A tryptophan sits in a loop beside a glutamate-rich helix on the target, a DUF3783 domain-containing protein from Clostridium, and this was the surface against which a nanobody (VHH) was modelled. Every structure and outcome described here came from computational prediction, with nothing measured.

Target sequence: MAINYQCILAYGLTQEELDKIQKRRLKVKEVTNENASMRIVDILCEESKENTYAELPVNEKALIFNGYNDKELRNAIKFIRTFIEGGVLAVVTEQSSKWTFKDLMEHLIEEREWYKAKGQLK

Starting nanobody: QLQLVESGGGLVQAGGSLRLSCTASGSAFNMGWFRQGPGKEREFVAYITSKDGSTYYADSVKGRFTISRDNAKNTLYLQMNSLKSEDTAVYYCAAFSLNVDLPNVWGKGTRVTVSS

Here is the predicted structure of the unmutated complex.
Amino acid sequence: MAINYQCILAYGLTQEELDKIQKRRLKVKEVTNENASMRIVDILCEESKENTYAELPVNEKALIFNGYNDKELRNAIKFIRTFIEGGVLAVVTEQSSKWTFKDLMEHLIEEREWYKAKGQLK
Amino acid sequence: QLQLVESGGGLVQAGGSLRLSCTASGSAFNMGWFRQGPGKEREFVAYITSKDGSTYYADSVKGRFTISRDNAKNTLYLQMNSLKSEDTAVYYCAAFSLNVDLPNVWGKGTRVTVSS
């Protein structure tokens, strides 16, 4: 179930990168190893949970967009890509909101690597 | 480029069943079904992942629809049972990415009309 407000769940950004996003007036919620095992919906609702720690890759970045329509999403991604390369970008959907942040991020990385390997084999 | 062709749509009475097929020209990581009803936005129906074949369904179809995949034939299926008038839509096969940087590939759609 998508939560009906705009924000970006962000992992692995530098403070400079976070500052640029906030200067554009885009709401950011940071995810760290401390809340990485929380479900996306619970992070968005700011639920207090126990056993929320999980290890995320240290050299990866993730930005997960909630509440953006297609036009807003394209504009936000275009802006973000002017200063952030790599990482994984996705939107929150009804289905993905039930995943933990870690599970979603791992899936996104696997997907990216699958397409990279497929392109390299051709 | 990957191409997807749906088939199996048609007119069916409420309570009936249809099986949609989608033939892909190659392999894809995630595949799924989306639908667009009259005057509505396209909505998620079901998808199946490459990793372990896990399936996910919209609440509106859970228990009535079953997604499956035959990797040897590059074919995706949607078994639709206990059809209702609100299931009337154009159904689209998709090879889609959760990564927004990766493009989705869509079929042309197949129309399903459920009459009362």

Numbering runs sequentially along each chain, without an antibody scheme. At the start, the binder's CDR3 loop spanned the site from that tryptophan, W99, past target E111 to target L89 and R81. Each trial was compared with the parent sequence, meaning the best design up to that point.

## Trial 1: N99→L/D101→E

Binder N99 hydrogen-bonded to target E111 and the backbone of L108, while binder D101 formed a salt bridge with target R81. The double substitution outperformed the parent sequence in silico and was carried forward.

The leucine nestled among target V88, L108, E111 and R112, and the glutamate kept the salt bridge while reaching target I77 and L89. Better nonpolar burial probably outweighed the lost hydrogen bonds, though neither substitution can be credited alone.

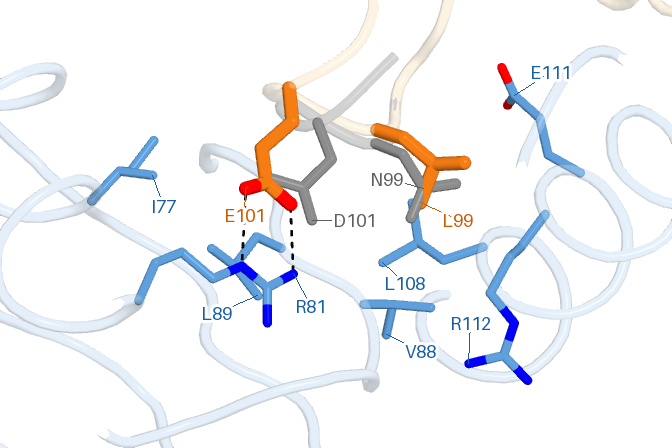
N99→L/D101→E, with old side chains in gray, new ones in orange and target residues, including R81, V88 and L108, in blue. Each close-up shows one of several predicted models, with close polar atoms joined by dashes; the text goes by what most predictions agree on, which may be fewer bonds.

## Trial 2: K51→R/L98→K

Binder K51 paired with target E110, and binder L98 lay against target W99 and H107. Replacing both made no appreciable difference in silico, so the parent sequence stayed.

Arginine preserved the salt bridge. Lysine lost target H107 but kept W99 and the backbone hydrogen bond to E111, suggesting that its aliphatic stem could stand in for leucine.

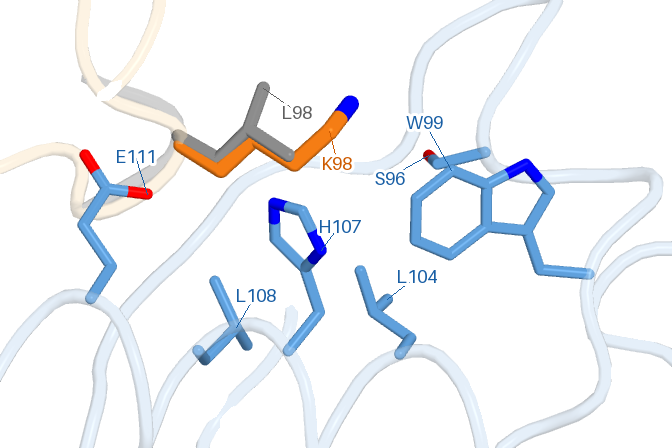
L98→K beside target W99, H107 and E111.

## Trial 3: L98→G

This substitution removed the binder side chain that rested on target W99 and H107. The variant underperformed in silico.

The backbone bond to target E111 survived, but both ring contacts disappeared, and binder Y56 also left target W99. Lost packing and a more flexible loop were the likely costs.

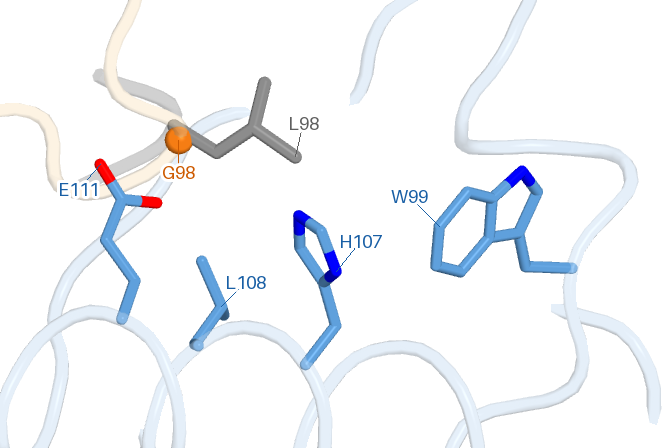
L98→G with target W99, H107, L108 and E111.

## Trial 4: A28→G/K51→S

Binder A28 only grazed target W114 and Y115, whereas binder K51 was salt-bridged to target E110. In silico, the pair underperformed the parent sequence by a wide margin.

Glycine made no lasting contact, and serine merely brushed target W99 and H107. Binder S27, F29 and N30 each lost a hydrogen bond, so a loosened CDR1 may have compounded the missing salt bridge.

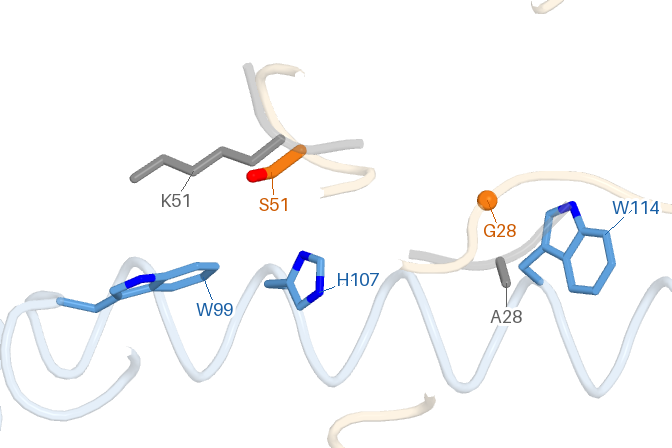
A28→G/K51→S near target W99, H107 and W114, with the old binder superimposed on the new pose.

## Trial 5: S97→R

Binder S97 made a hydrogen bond to target E111. With arginine there, the design outperformed in silico and became the parent sequence.

R97 lay against target Y115 and hydrogen-bonded to it. Farther off, binder F44 and Y47 met target Q95, and Y47 also met target W99, although binder K51 lost its salt bridge. The gain may have come from a resettling of the whole interface as much as from arginine's reach.

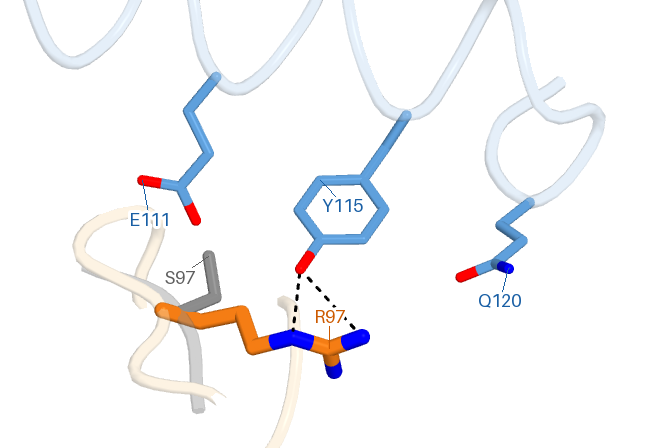
S97→R among target E111, Y115 and Q120.

## Trial 6: F29→M

The ring of binder F29 covered target E110, E111, W114 and Y115 along the helix. Methionine underperformed it heavily in silico.

The new side chain kept all but Y115, while binder T49 came away from target W99 and H107. A flexible chain may have supported this pose less well than a flat ring.

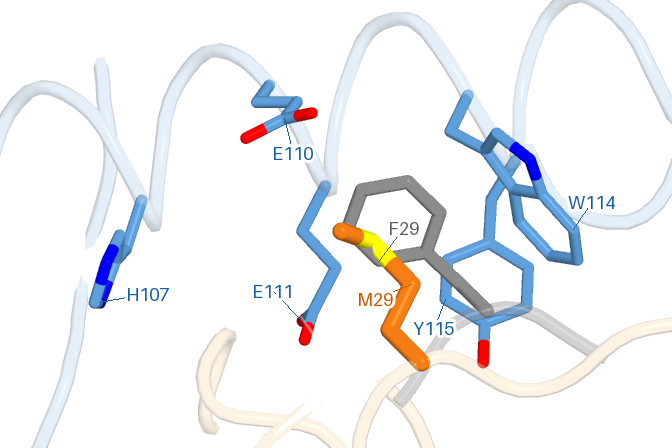
F29→M against target E110, E111, W114 and Y115.

## Trial 7: F29→I

Isoleucine next replaced the same binder ring on target E110, E111, W114 and Y115. This variant underperformed the parent sequence markedly in silico.

Isoleucine touched the same partners, so the contacts alone hardly explained the loss. Its branched shape may have fitted the helix face poorly.

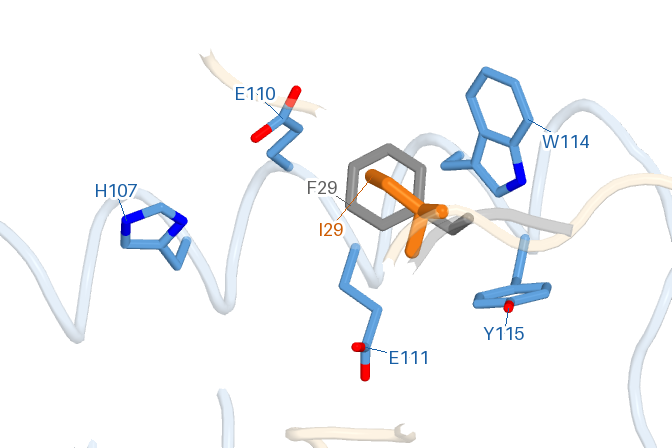
F29→I against target E110, E111, W114 and Y115.

## Trial 8: K51→T/R97→S

Binder K51 now stretched along target E106, H107 and E110, and binder R97 engaged target Y115. The design with both substitutions greatly underperformed in silico.

Threonine reached only target E110, and serine returned to target E111. Binder T49 lost its packing as well. Shortening both side chains probably withdrew support on two sides, in unknown proportions.

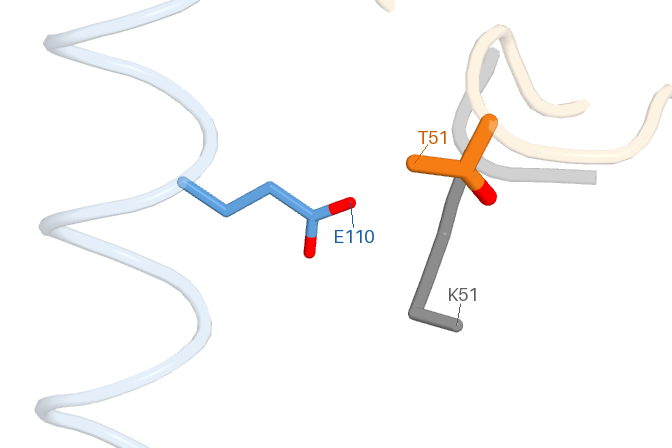
K51→T beside target E110, with the old binder overlaid on the new pose.

## Trial 9: K51→S

Here binder K51, lying on target E106, H107 and E110, was changed alone. Serine underperformed lysine in silico.

It scarcely reached target E110, and binder T49 again parted from target W99 and H107. Given the earlier tolerance of arginine, a long, positive side chain seemed to suit this acidic stretch even without a salt bridge.

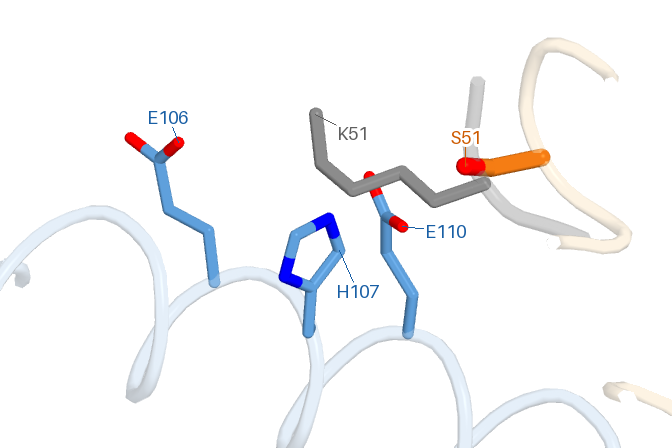
K51→S facing target E106, H107 and E110.

## Trial 10: F29→V/V100→W

Binder F29 sat on the target helix around W114. Binder V100 touched target L89, A90 and V91 and shared a backbone hydrogen bond with L89. Together the substitutions underperformed severely in silico.

No reliable pose emerged, leaving no contacts to interpret. Losing the phenylalanine was a plausible cause, but the tryptophan's bulk could also have contributed.

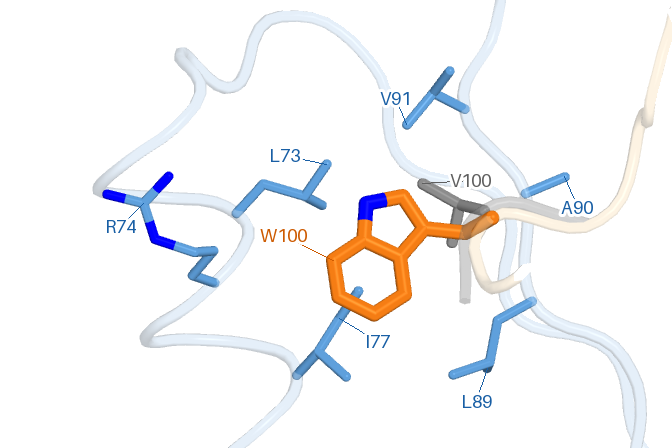
V100→W near target I77, L89, A90 and V91.

## Trial 11: L98→T

Binder L98 leaned on target W99, with its backbone bonded to target E111. In silico, the threonine variant underperformed by a long way.

The complex could not be modelled with confidence. Perhaps a short, polar, β-branched residue both missed the tryptophan and strained the loop.

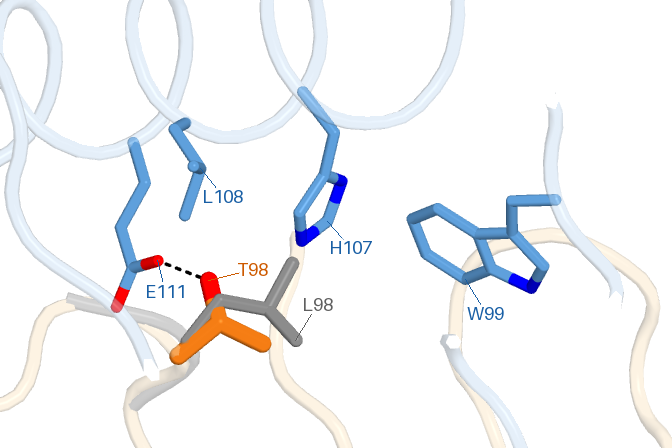
L98→T with target W99, H107 and E111.

## Trial 12: L98→H

Histidine was then tried in place of the same binder leucine on target W99. It too underperformed drastically in silico.

Again the pose was too uncertain to give contacts. Since lysine had been tolerated in an earlier pair, the trouble may have been the rigid ring more than polarity itself.

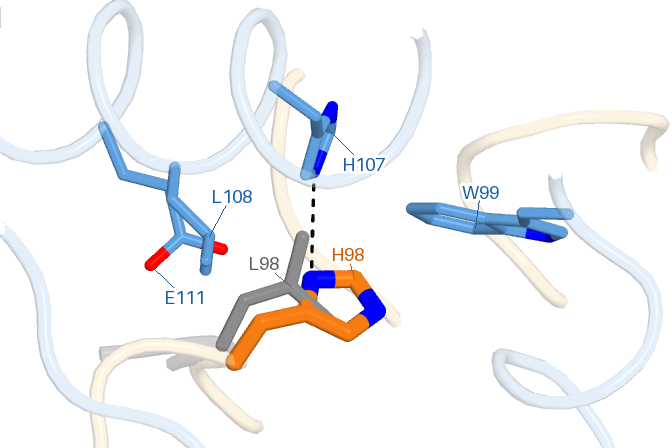
L98→H with target W99, H107 and E111.

## Trial 13: L102→I/P103→E

Binder L102 contacted target Y115 and L121, while binder P103 had no regular partner. The variant outperformed the parent sequence in silico, and both substitutions were kept.

Isoleucine held the same partners, and glutamate found none. Binder V100 gained target I77, and binder K62 no longer sat close to the like-charged target K98, but target Y115 lost its contact with binder F29 and its hydrogen bond to R97. These contacts gave no clear explanation, though replacing proline may have relaxed the loop.

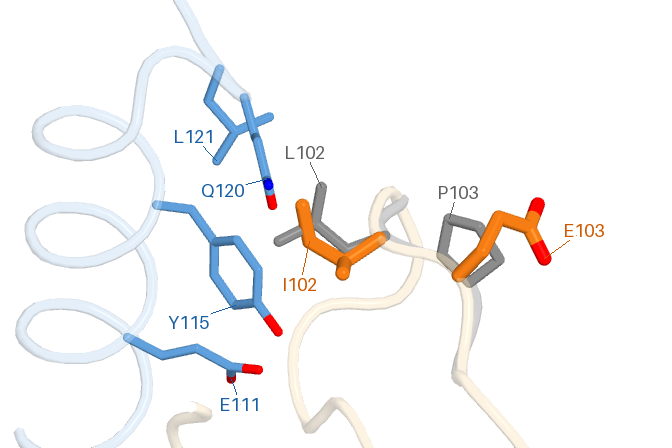
L102→I/P103→E near target Y115, Q120 and L121.

## Trial 14: F29→N/V100→Y

Binder F29 lay on target E110, E111 and W114, and binder V100 on target I77, L89, A90 and V91. The variant came out about level in silico and was not adopted.

Asparagine hydrogen-bonded to target E110 and touched E111, W114 and Y115. Tyrosine kept the backbone bond to target L89 and extended to L73. Either the planar amide was a fair replacement for the ring, or the tyrosine offset its cost.

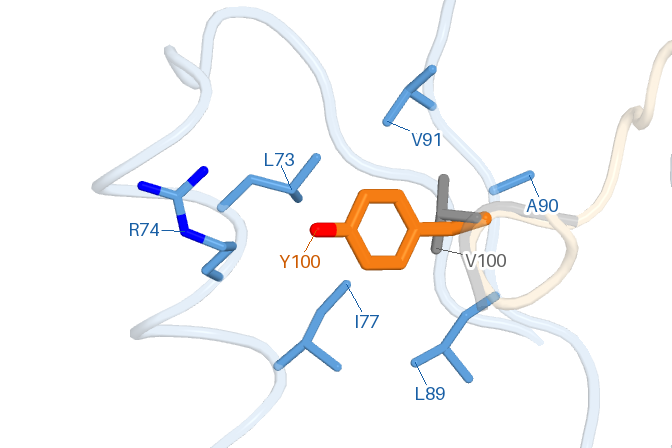
V100→Y among target L73, I77 and L89.

## Trial 15: T49→I

Binder T49 was tucked against target W99 and H107. Isoleucine at this position underperformed in silico.

The contacts were unchanged and did not account for the result. Threonine's hydroxyl may have suited these nitrogen-bearing rings better than pure hydrocarbon.

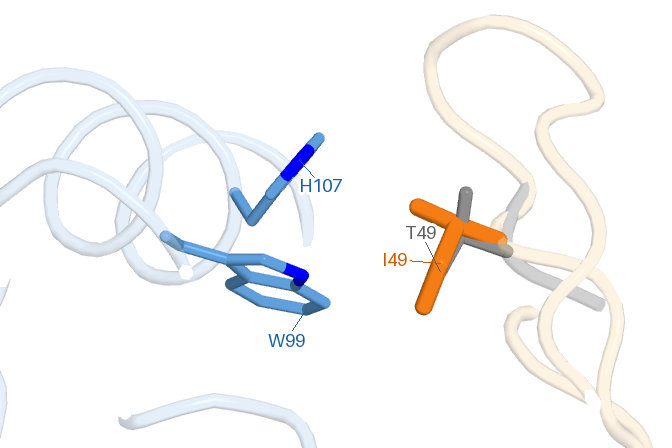
T49→I beside target W99 and H107.

## Trial 16: T49→V/R97→S

Binder T49 touched target W99 and H107, while binder R97 by now only skimmed target E111. This combination underperformed the parent sequence in silico.

Valine made just a glancing contact with target H107, and serine bonded to target E111 and touched Y115. Binder Y47 lost target Q95 and W99, contacts that had arrived with R97. That hinted at an indirect role for the arginine, although the missing threonine hydroxyl could equally have mattered.

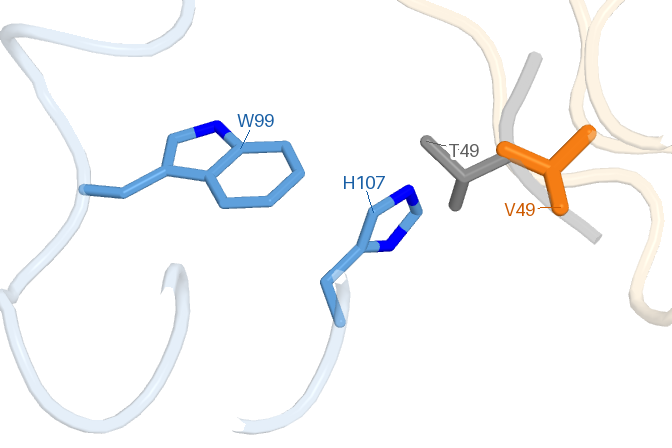
T49→V beside target W99 and H107.

## The resulting design and what the target wanted

The best design came from trial 13. It carried S97→R/N99→L/D101→E/L102→I/P103→E and far outperformed the starting nanobody in silico, with a confidently predicted interface.

Final sequence: QLQLVESGGGLVQAGGSLRLSCTASGSAFNMGWFRQGPGKEREFVAYITSKDGSTYYADSVKGRFTISRDNAKNTLYLQMNSLKSEDTAVYYCAAFRLLVEIENVWGKGTRVTVSS

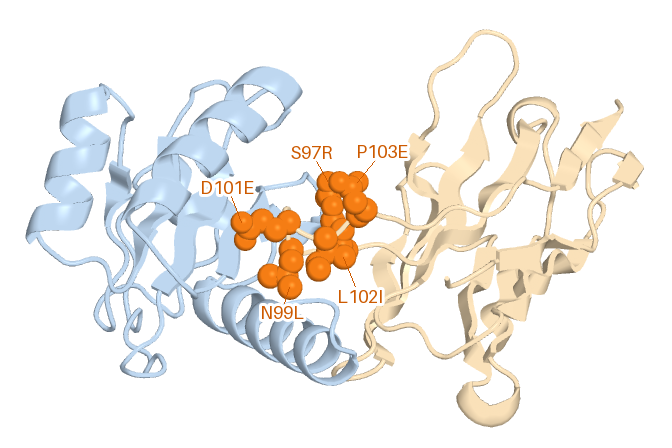
The final complex, with the target in pale blue, the binder in pale orange and side chains that differ from the start as orange spheres.

The predictions favored a largely hydrophobic CDR3 anchored by backbone hydrogen bonds to target E111 and L89. Binder L98 covered target W99, binder L99 lay between target V88 and L108, and binder V100 followed the target strand. Binder E101 paired with target R81, and binder I102, followed by glutamate in place of proline, met target Y115 and L121. Arginine was preferred to serine at binder position 97, the only gain traced to a single substitution.

Outside that loop, the predictions favored a long, basic side chain at binder position 51, threonine at 49 and phenylalanine at 29, where asparagine was tolerated in the company of Y100. They disfavored aliphatic replacements at 29 or 49, short side chains at 51, and glycine, threonine or histidine at 98.